# A minibinder interface on Clostridium death-on-curing protein

A lone phenylalanine sits in a loop near the N-terminus of the target, the death-on-curing protein from Clostridium. From there the binding site runs across several helices, where leucines and isoleucines lie among lysines and arginines. The binder is a helical miniprotein of 64 residues.

Target sequence (possibly one domain of the protein): MLVFSMDEVLTLHRKIVNRTGGSHGVRDKALLKSALENPFQTFAGMDLYKDDIEKIAVLSYSVINNHCMLDGNKRLGISLLCLLCQLNNIDISYTQKELIKLGLSIAKDEFNKDDIEKWIRNHMAK

Starting binder: MQSKKELQKELIRLLLSDDDDNDEKAKKIAKKLKKKGSGIFAIIAFFLGDSPEAKAFFNALIKI

Modelled complex:
């Protein structure tokens, strides 16, 4: 799976905040690093999350709900989901309204990792 | 000749580099993507300008 470096994620966040408003900065860099590494955790020598879509779902969930940044955590998590799908040949399509609903559902803890995974699979282009 | 998907991947990497000099390379790729179809990918267009696709994505992000 192709991933973003910490520097690439920080650049993405800076560009999001510049364009959409809010405070720049990382609230907890260790939490951000943990959220980026979490999809690749192993248990008993085996990947805990086995495919790219599961990994992307876990990453987006962690970024949104761990409050890694001072501002724009929801925006960052959703942007990472969309960009990682693109980077890994997972072609998704969605409306503005669907994307807003996804971001809000994750932040309200109405969508867990499995719901995000299903959302991605249901929005894949044929 | 690069596919639309390969051009999109290259554009993402350029836009997320910490080197603003890559913006001219990114503009060239974005222009190629625009010629190949109805849209620059909404996130990609976000960094490069005012396309309807970029505005739509930002409007969604602001409401999240």
């Amino acid at each position: 799976m192709l991933v973003f470096s910490m520097d690439e994620v920080l650049t993405l966040h800076r560009k999001i905040v510049n364009r959409t408003g809010g405070s720049h900065g990382v609230r907890d860099k260790a939490l951000l690093k943990s959220a980026l590494e979490n999809p690749f955790q192993t248990f008993a020598g085996m990947d805990l999350y086995k495919d790219d879509i599961e990994k992307i779902a876990v990453l987006s969930y962690s970024v949104i709900n761990n409050h890694c940044m001072l501002d724009g955590n929801k925006r960052l998590g959703i942007s990472l989901l969309c960009l990682l799908c693109q980077l890994n040949n997972i072609d998704i399509s969605y409306t503005q309204k669907e994307l807003i609903k996804l971001g809000l559902s994750i932040a309200k803890d109405e969508f867990n990792k499995d719901d995000i995974e299903k959302w991605i699979r249901n929005h894949m282009a044929k | 000749m690069q596919s639309k998907k390969e051009l999109q991947k290259e554009l993402i990497r350029l836009l997320l580099s910490d080197d603003d000099d890559n913006d001219e390379k990114a503009k060239k790729i974005a222009k190629k993507l625009k010629k190949k179809g109805s849209g620059i990918f909404a996130i990609i267009a976000f960094f490069l300008g005012d396309s309807p696709e970029a505005k739509a994505f930002f409007n969604a992000l602001i409401k999240i």

Every structure here is a model, and every effect on binding is predicted from those models rather than measured. Each trial makes one or more mutations in the parent, the best binder so far, and is compared with it. Mutations are always in the binder.

## Helix 1 and the target's N-terminal end

Trial 1 mutates lysine 5 to arginine and isoleucine 12 to leucine, and predicted binding is essentially unchanged. Arg5 only grazes target Asn89, while Leu12 keeps the isoleucine's contact with target Phe4 and adds target Leu87. Binder Arg13, however, loses its hydrogen bond to the backbone of target Val3 and its salt bridge with target Glu8. Gains and losses may cancel, and the parent stays.

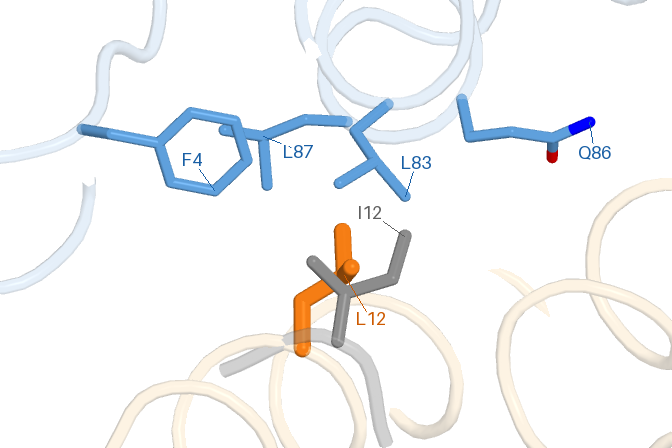
Isoleucine 12 to leucine near target Phe4 and Leu87, with the old side chain gray, the new one orange and target residues blue. Dashes in these pictures mark polar contacts in a single prediction; a bond that most other predictions lack is treated as absent in the text.

Trial 2 changes isoleucine 12 to valine and leucine 16 to tyrosine, and the design ranks lower. In the parent both residues lie against target Phe4, with Leu16 also meeting target Glu8 and Leu12. The variant cannot be placed reliably, so crowding by the larger tyrosine is only a guess.

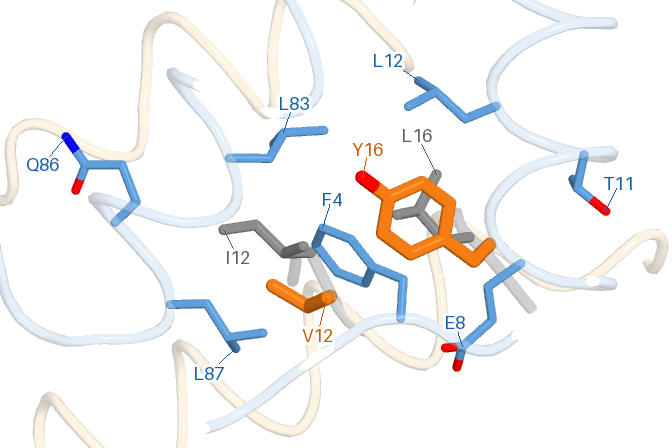
Leucine 16 to tyrosine and isoleucine 12 to valine, with target Phe4, Glu8, Leu12 and Leu87.

## Helix 4 between target Thr20 and Gln96

With phenylalanine 41 to glutamine and alanine 56 to arginine, trial 3 ranks about level with the parent. Position 41, in helix 3, has no consistent target contact in either form. Arg56 rests on target Gln96 as the alanine does and adds a hydrogen bond involving backbone, with no evident benefit. Neither mutation is kept.

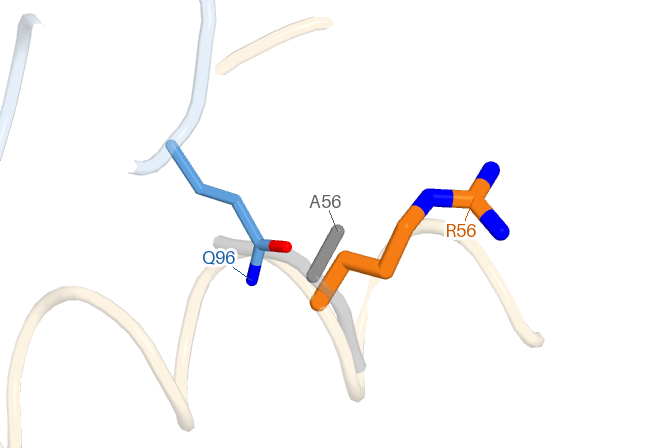
Alanine 56 to arginine beside target Gln96.

Trial 4, arginine 13 to glutamate with alanine 60 to methionine, is computed to be unfavorable. Its pose is uncertain, but the parent suggests possible reasons. Glutamate puts a negative charge where Arg13 pairs with target Glu8, and methionine needs more room than alanine against target Gln96 and Ile100.

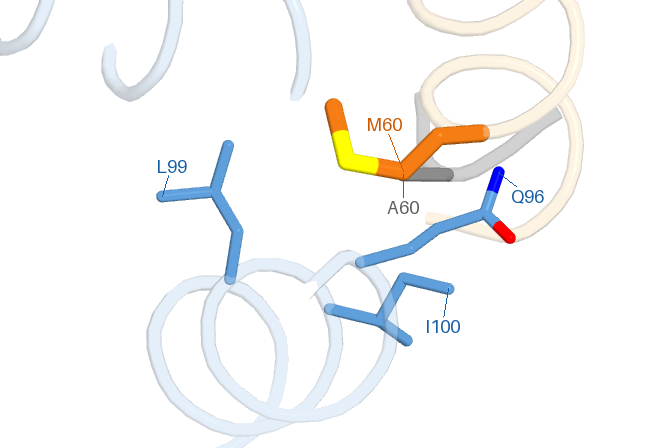
Alanine 60 to methionine, with target Gln96, Leu99 and Ile100.

Trial 5 mutates only phenylalanine 58 to tyrosine, and predicted binding is greatly improved. The phenylalanine touches target Arg19 and Thr20, and the tyrosine only Thr20. Elsewhere, binder Asp23 gains a salt bridge with target Lys15, binder Ile43 reaches target Ser79 and binder Phe46 reaches target Thr20, while binder Ile62 loses a backbone hydrogen bond to target Arg75. No hydrogen bond from the new hydroxyl to the target appears, so the benefit may come from a shift in how the binder sits. This design becomes the parent.

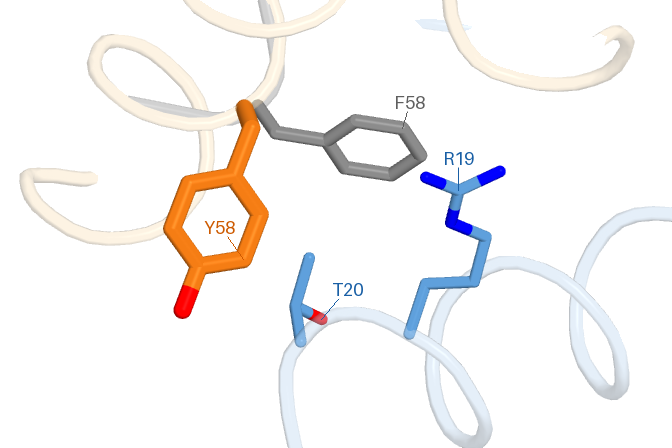
Phenylalanine 58 to tyrosine beside target Arg19 and Thr20.

Trial 6 combines tyrosine 58 to asparagine with alanine 60 to tyrosine, and is expected to give a much weaker binder. Asn58 still meets target Thr20, and Tyr60 touches target Gln96 as well as Ile100. Despite some new contacts elsewhere, binder Ile43 leaves target Ser79 and binder Leu61 loses its backbone hydrogen bond to target Arg75. Removing one ring and adding another may reseat helix 4 poorly.

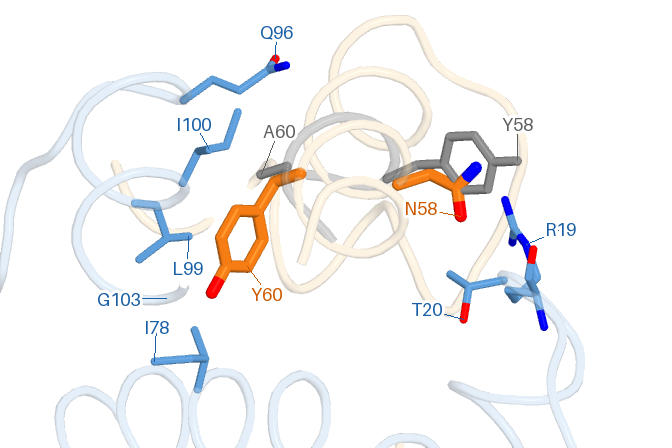
Alanine 60 to tyrosine and tyrosine 58 to asparagine, with target Arg19, Thr20, Gln96 and Ile100.

## Helix 3 beside target Gln86

In trial 7, leucine 16 to isoleucine and phenylalanine 41 to glutamine leave predicted affinity far lower. Ile16 keeps target Phe4 and Glu8 but loses target Leu12 and Leu83, perhaps because it branches closer to the backbone. In this parent Phe41 lies against target Gln86, a contact the glutamine gives up. The harmless showing of Gln41 in trial 3 therefore does not clear it here.

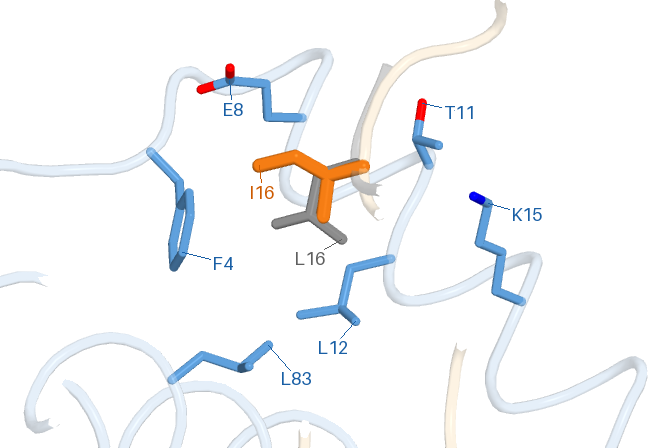
Leucine 16 to isoleucine among target Phe4, Glu8, Leu12 and Leu83.

Trial 8 changes phenylalanine 41 to tyrosine and isoleucine 62 to serine, and ranks far lower. Tyr41 fails to hold target Gln86. Ser62, in helix 4, still touches target Thr20 but offers much less nonpolar surface, and its neighbor Leu61 loses that threonine. Binder Lys5 also drops a salt bridge with target Asp91. Either mutation could be responsible.

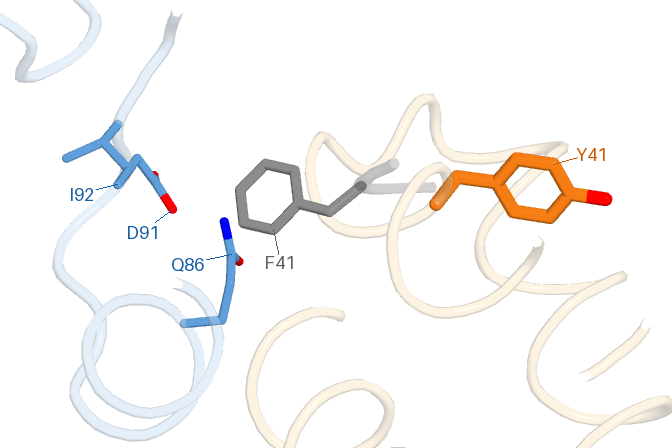
Phenylalanine 41 to tyrosine near target Gln86, Asp91 and Ile92.

## The binder's C-terminal end

Trial 9 introduces alanine 56 to proline and isoleucine 64 to leucine, and is computed to be favorable. Position 56 only brushes target Gln96 in both forms. The terminal Leu64 keeps the backbone hydrogen bond to target Lys74 and the packing against Lys74, Ile78, Ile100 and Gly103, and extends to target Arg75 and Leu104. Binder Phe57 gains target Ser79, while binder Ala60 loses target Ile100. A better fit of leucine in this largely nonpolar pocket is the likelier explanation, though it is not tested alone. Both mutations are carried forward.

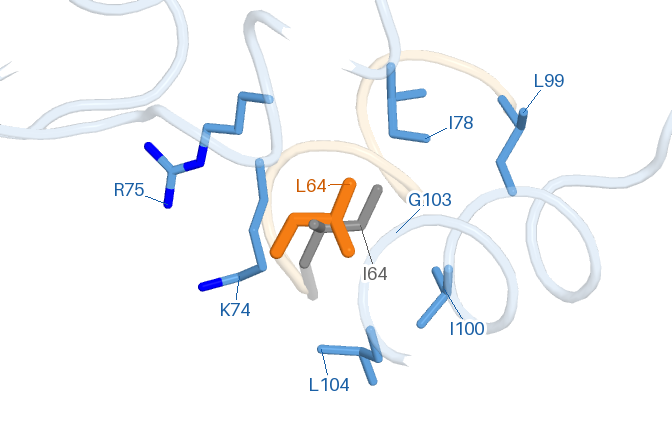
Isoleucine 64 to leucine among target Lys74, Arg75, Ile78, Ile100 and Leu104.

## Helix 1 along target Leu87

Predicted binding after lysine 9 to arginine and phenylalanine 57 to leucine, in trial 10, is reduced. Arg9 keeps target Leu2 and Leu87 and adds hydrogen bonds to the Leu87 backbone and to target Asn89. In helix 4, however, Leu57 hardly reaches target Leu99, whereas the phenylalanine packs against both Leu99 and Ser79. Binder Leu61 and Leu64 each lose packing too. The lost nonpolar contact probably outweighs the new bonds.

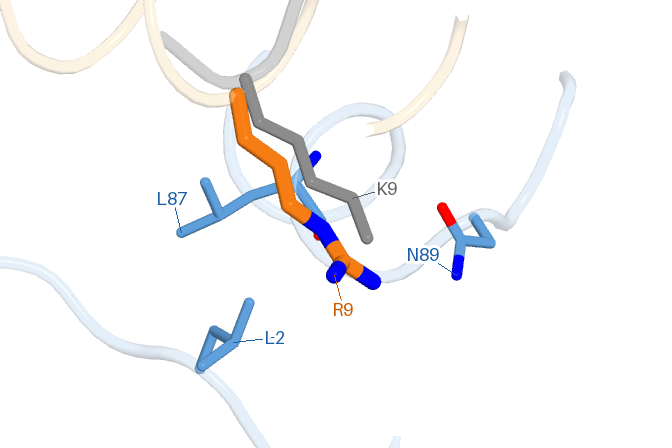
Lysine 9 to arginine, with target Leu2, Leu87 and Asn89.

Trial 11 pairs lysine 5 to phenylalanine with alanine 60 to threonine, and ranks below the parent. Phe5 spreads over target Leu87, Asn88 and Asn89 but cannot make the lysine's salt bridge to target Asp91. Thr60 trades target Gln96 for Ile100, and binder Phe57 loses target Leu99. The branched threonine may disturb that packing, and new contacts around target Arg19 and Cys82 apparently do not compensate.

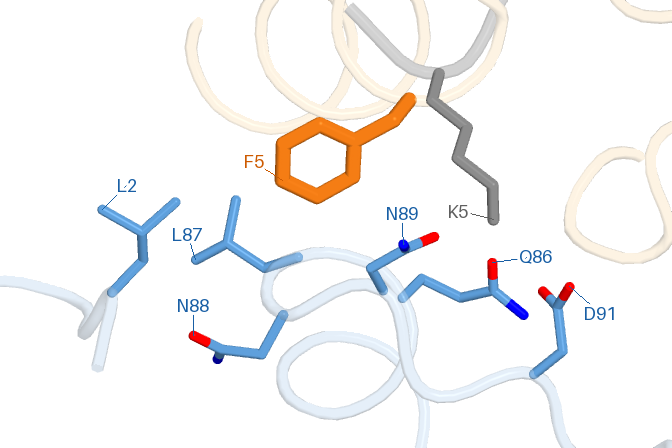
Lysine 5 to phenylalanine near target Leu87, Asn88, Asn89 and Asp91.

Trial 12 makes lysine 9 to glutamate and glycine 39 to asparagine, and predicted affinity is higher. Glu9 keeps target Leu87 but loses Leu2. At position 39 in helix 3, where glycine makes no lasting contact, asparagine packs against target Tyr94 and hydrogen bonds to its backbone. Binder Ile43 also gains target Cys82. An amide suits an exposed loop backbone, so Asn39 is the more plausible contributor. Both mutations enter the parent.

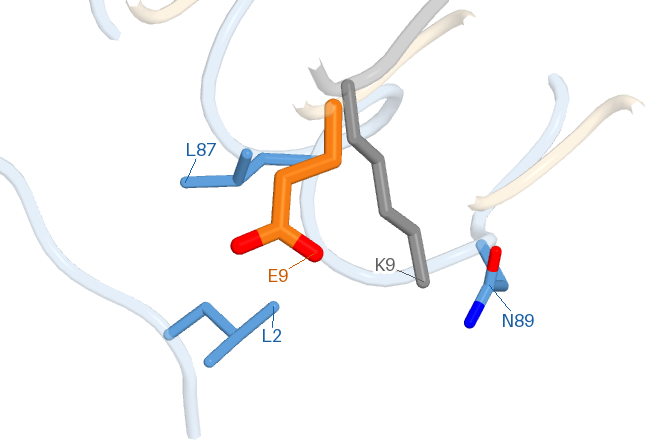
Lysine 9 to glutamate, with target Leu2, Leu87 and Asn89.

Arginine 13 to methionine and asparagine 59 to serine, in trial 13, are expected to make a weaker binder. Arg13 bonds to the target Val3 backbone, pairs with target Glu8 and lies against target Leu87. The uncharged methionine merely skims Glu8. Position 59 stays on the fringe of target Gln96 and Ile100, which points to the missing arginine as the cause.

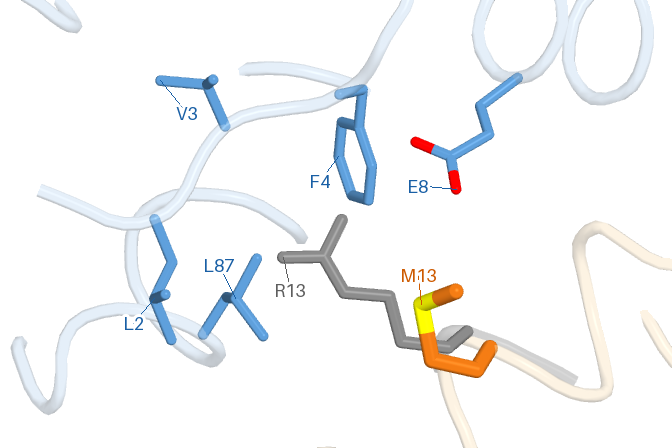
Arginine 13 to methionine near target Val3, Glu8 and Leu87.

## Around the target's first helix

Trial 14 mutates tyrosine 58 to phenylalanine and lysine 63 to phenylalanine, and ranks lower. The two positions keep their partners, target Thr20 and Ile100 respectively. However, binder Phe57 loses target Ser79 and binder Leu64 loses target Arg75. The result agrees with the preference for tyrosine in trial 5, although Phe63 may contribute.

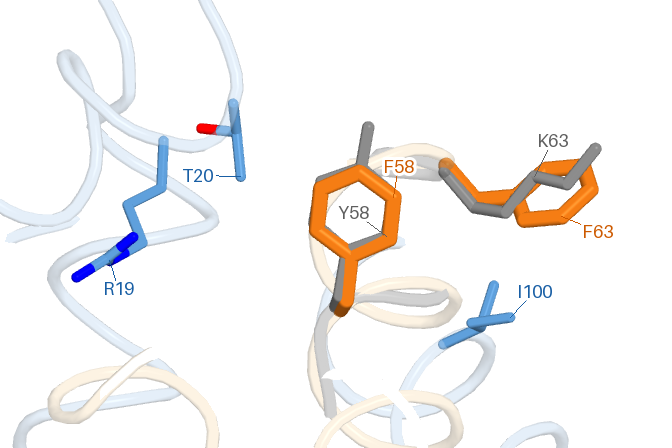
Tyrosine 58 to phenylalanine and lysine 63 to phenylalanine, with target Arg19, Thr20 and Ile100.

Trial 15, phenylalanine 47 to glutamate with proline 56 to isoleucine, is computed to be strongly unfavorable. The variant has no trustworthy pose. In the parent, Phe47 covers target Leu12, Lys15 and Ile16 and makes a backbone hydrogen bond to target Arg19, while Pro56 is peripheral. Placing a carboxylate on that mostly nonpolar patch is the likely cost.

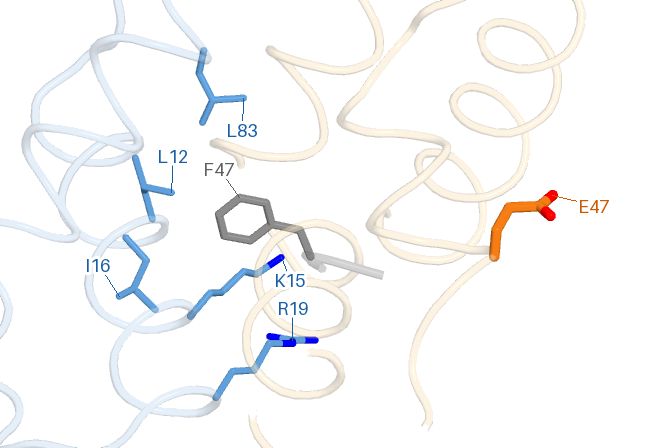
Phenylalanine 47 to glutamate, with the variant laid onto the parent's pose near target Leu12, Lys15, Ile16 and Arg19.

With asparagine 39 to aspartate and isoleucine 62 to asparagine, predicted binding in trial 16 is sharply reduced. Asp39 loses target Tyr94 entirely, perhaps because a carboxylate cannot donate a hydrogen bond as the amide can. Asn62 remains on target Thr20, but binder Leu61 loses its backbone bond to target Arg75. As in trial 8, a polar residue at 62 accompanies a large drop.

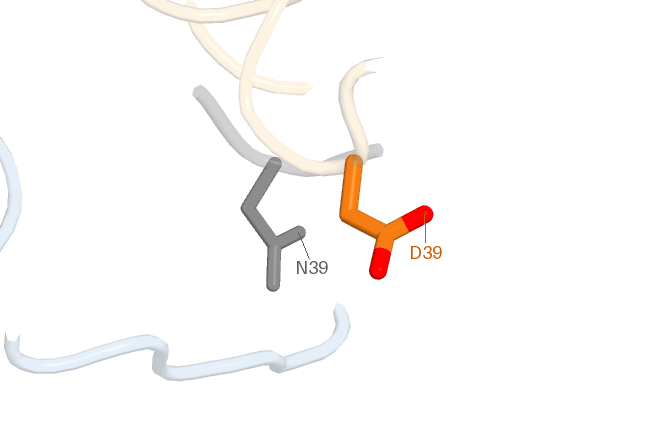
Asparagine 39 to aspartate, with the parent laid onto the new pose and no target residue close enough to draw.

Trial 17 changes arginine 13 to histidine and phenylalanine 46 to methionine, and ranks far lower. His13 makes a hydrogen bond to target Glu8 in place of the salt bridge and loses target Val3 and Leu87. Met46 keeps a backbone bond to target Arg19 but none of the ring's packing against target Ile16, Arg19 and Thr20. Both losses probably matter.

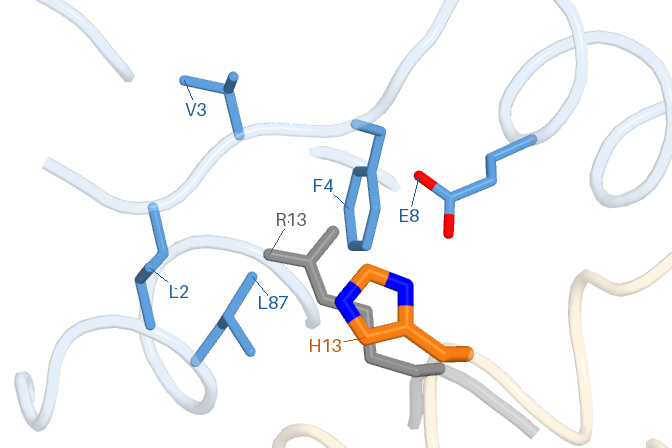
Arginine 13 to histidine near target Val3, Glu8 and Leu87.

Trial 18 brings leucine 16 to alanine and lysine 63 to serine, and the design is expected to be a stronger binder. Ala16 still touches target Phe4, Glu8 and Leu12, and Ser63 still touches target Ile100. Binder Glu9 gains target Leu2, binder Ser17 makes a backbone hydrogen bond to target Lys15, and binder Phe47 reaches target Leu83, while binder Ala60 loses target Leu99. A small residue at 16 may let helix 1 settle closer, which would also fit the results with tyrosine and isoleucine there. Both mutations are kept.

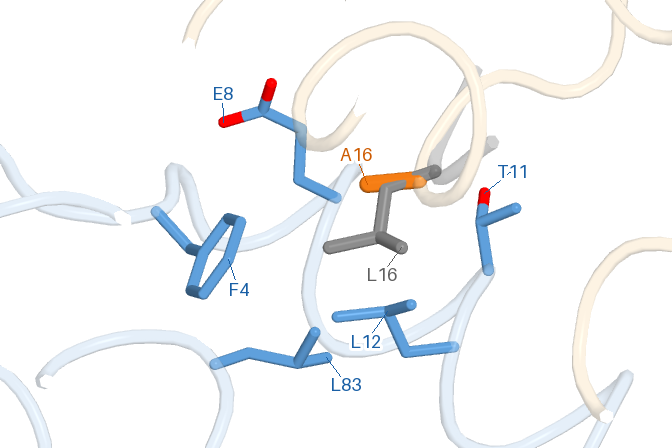
Leucine 16 to alanine among target Phe4, Glu8, Leu12 and Leu83.

## What the target wants from a binder

The best design is that of trial 18, which ranks far above the start and has a confidently modelled interface. Its new residues are Glu9, Ala16, Asn39, Pro56, Tyr58, Ser63 and Leu64.

Final binder: MQSKKELQEELIRLLASDDDDNDEKAKKIAKKLKKKGSNIFAIIAFFLGDSPEAKPFYNALISL

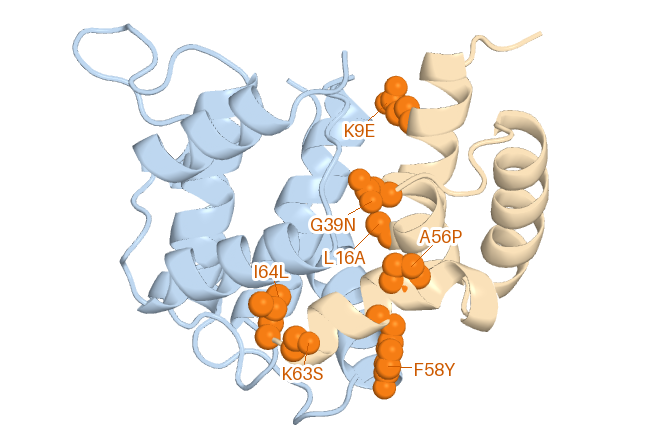
The final complex, with the target pale blue, the binder pale orange and side chains that differ from the start as orange spheres.

The predictions favor an aromatic and aliphatic core. Binder Phe46 and Phe47 cover the target's first helix, Ile43 meets target Cys82 and Leu83, and Phe57 lies on target Ser79 and Leu99. Tyr58, Leu61 and Ile62 gather around target Thr20, and Leu64 fills the pocket by target Ile78 and Leu104. Only the preference for tyrosine over phenylalanine at 58 rests on an isolated mutation, so the rest is inference.

Around that core, the models favor arginine at 13 for target Glu8 and Val3, an amide at 39 for target Tyr94, an aliphatic residue at 12 for target Phe4, and alanine at 16 and 60. They argue against polar residues at 47 and 62, against removing the rings at 46, 57 and 58, and against enlarging position 60. Extra hydrogen bonds at the rim do not appear to make up for packing lost from the core.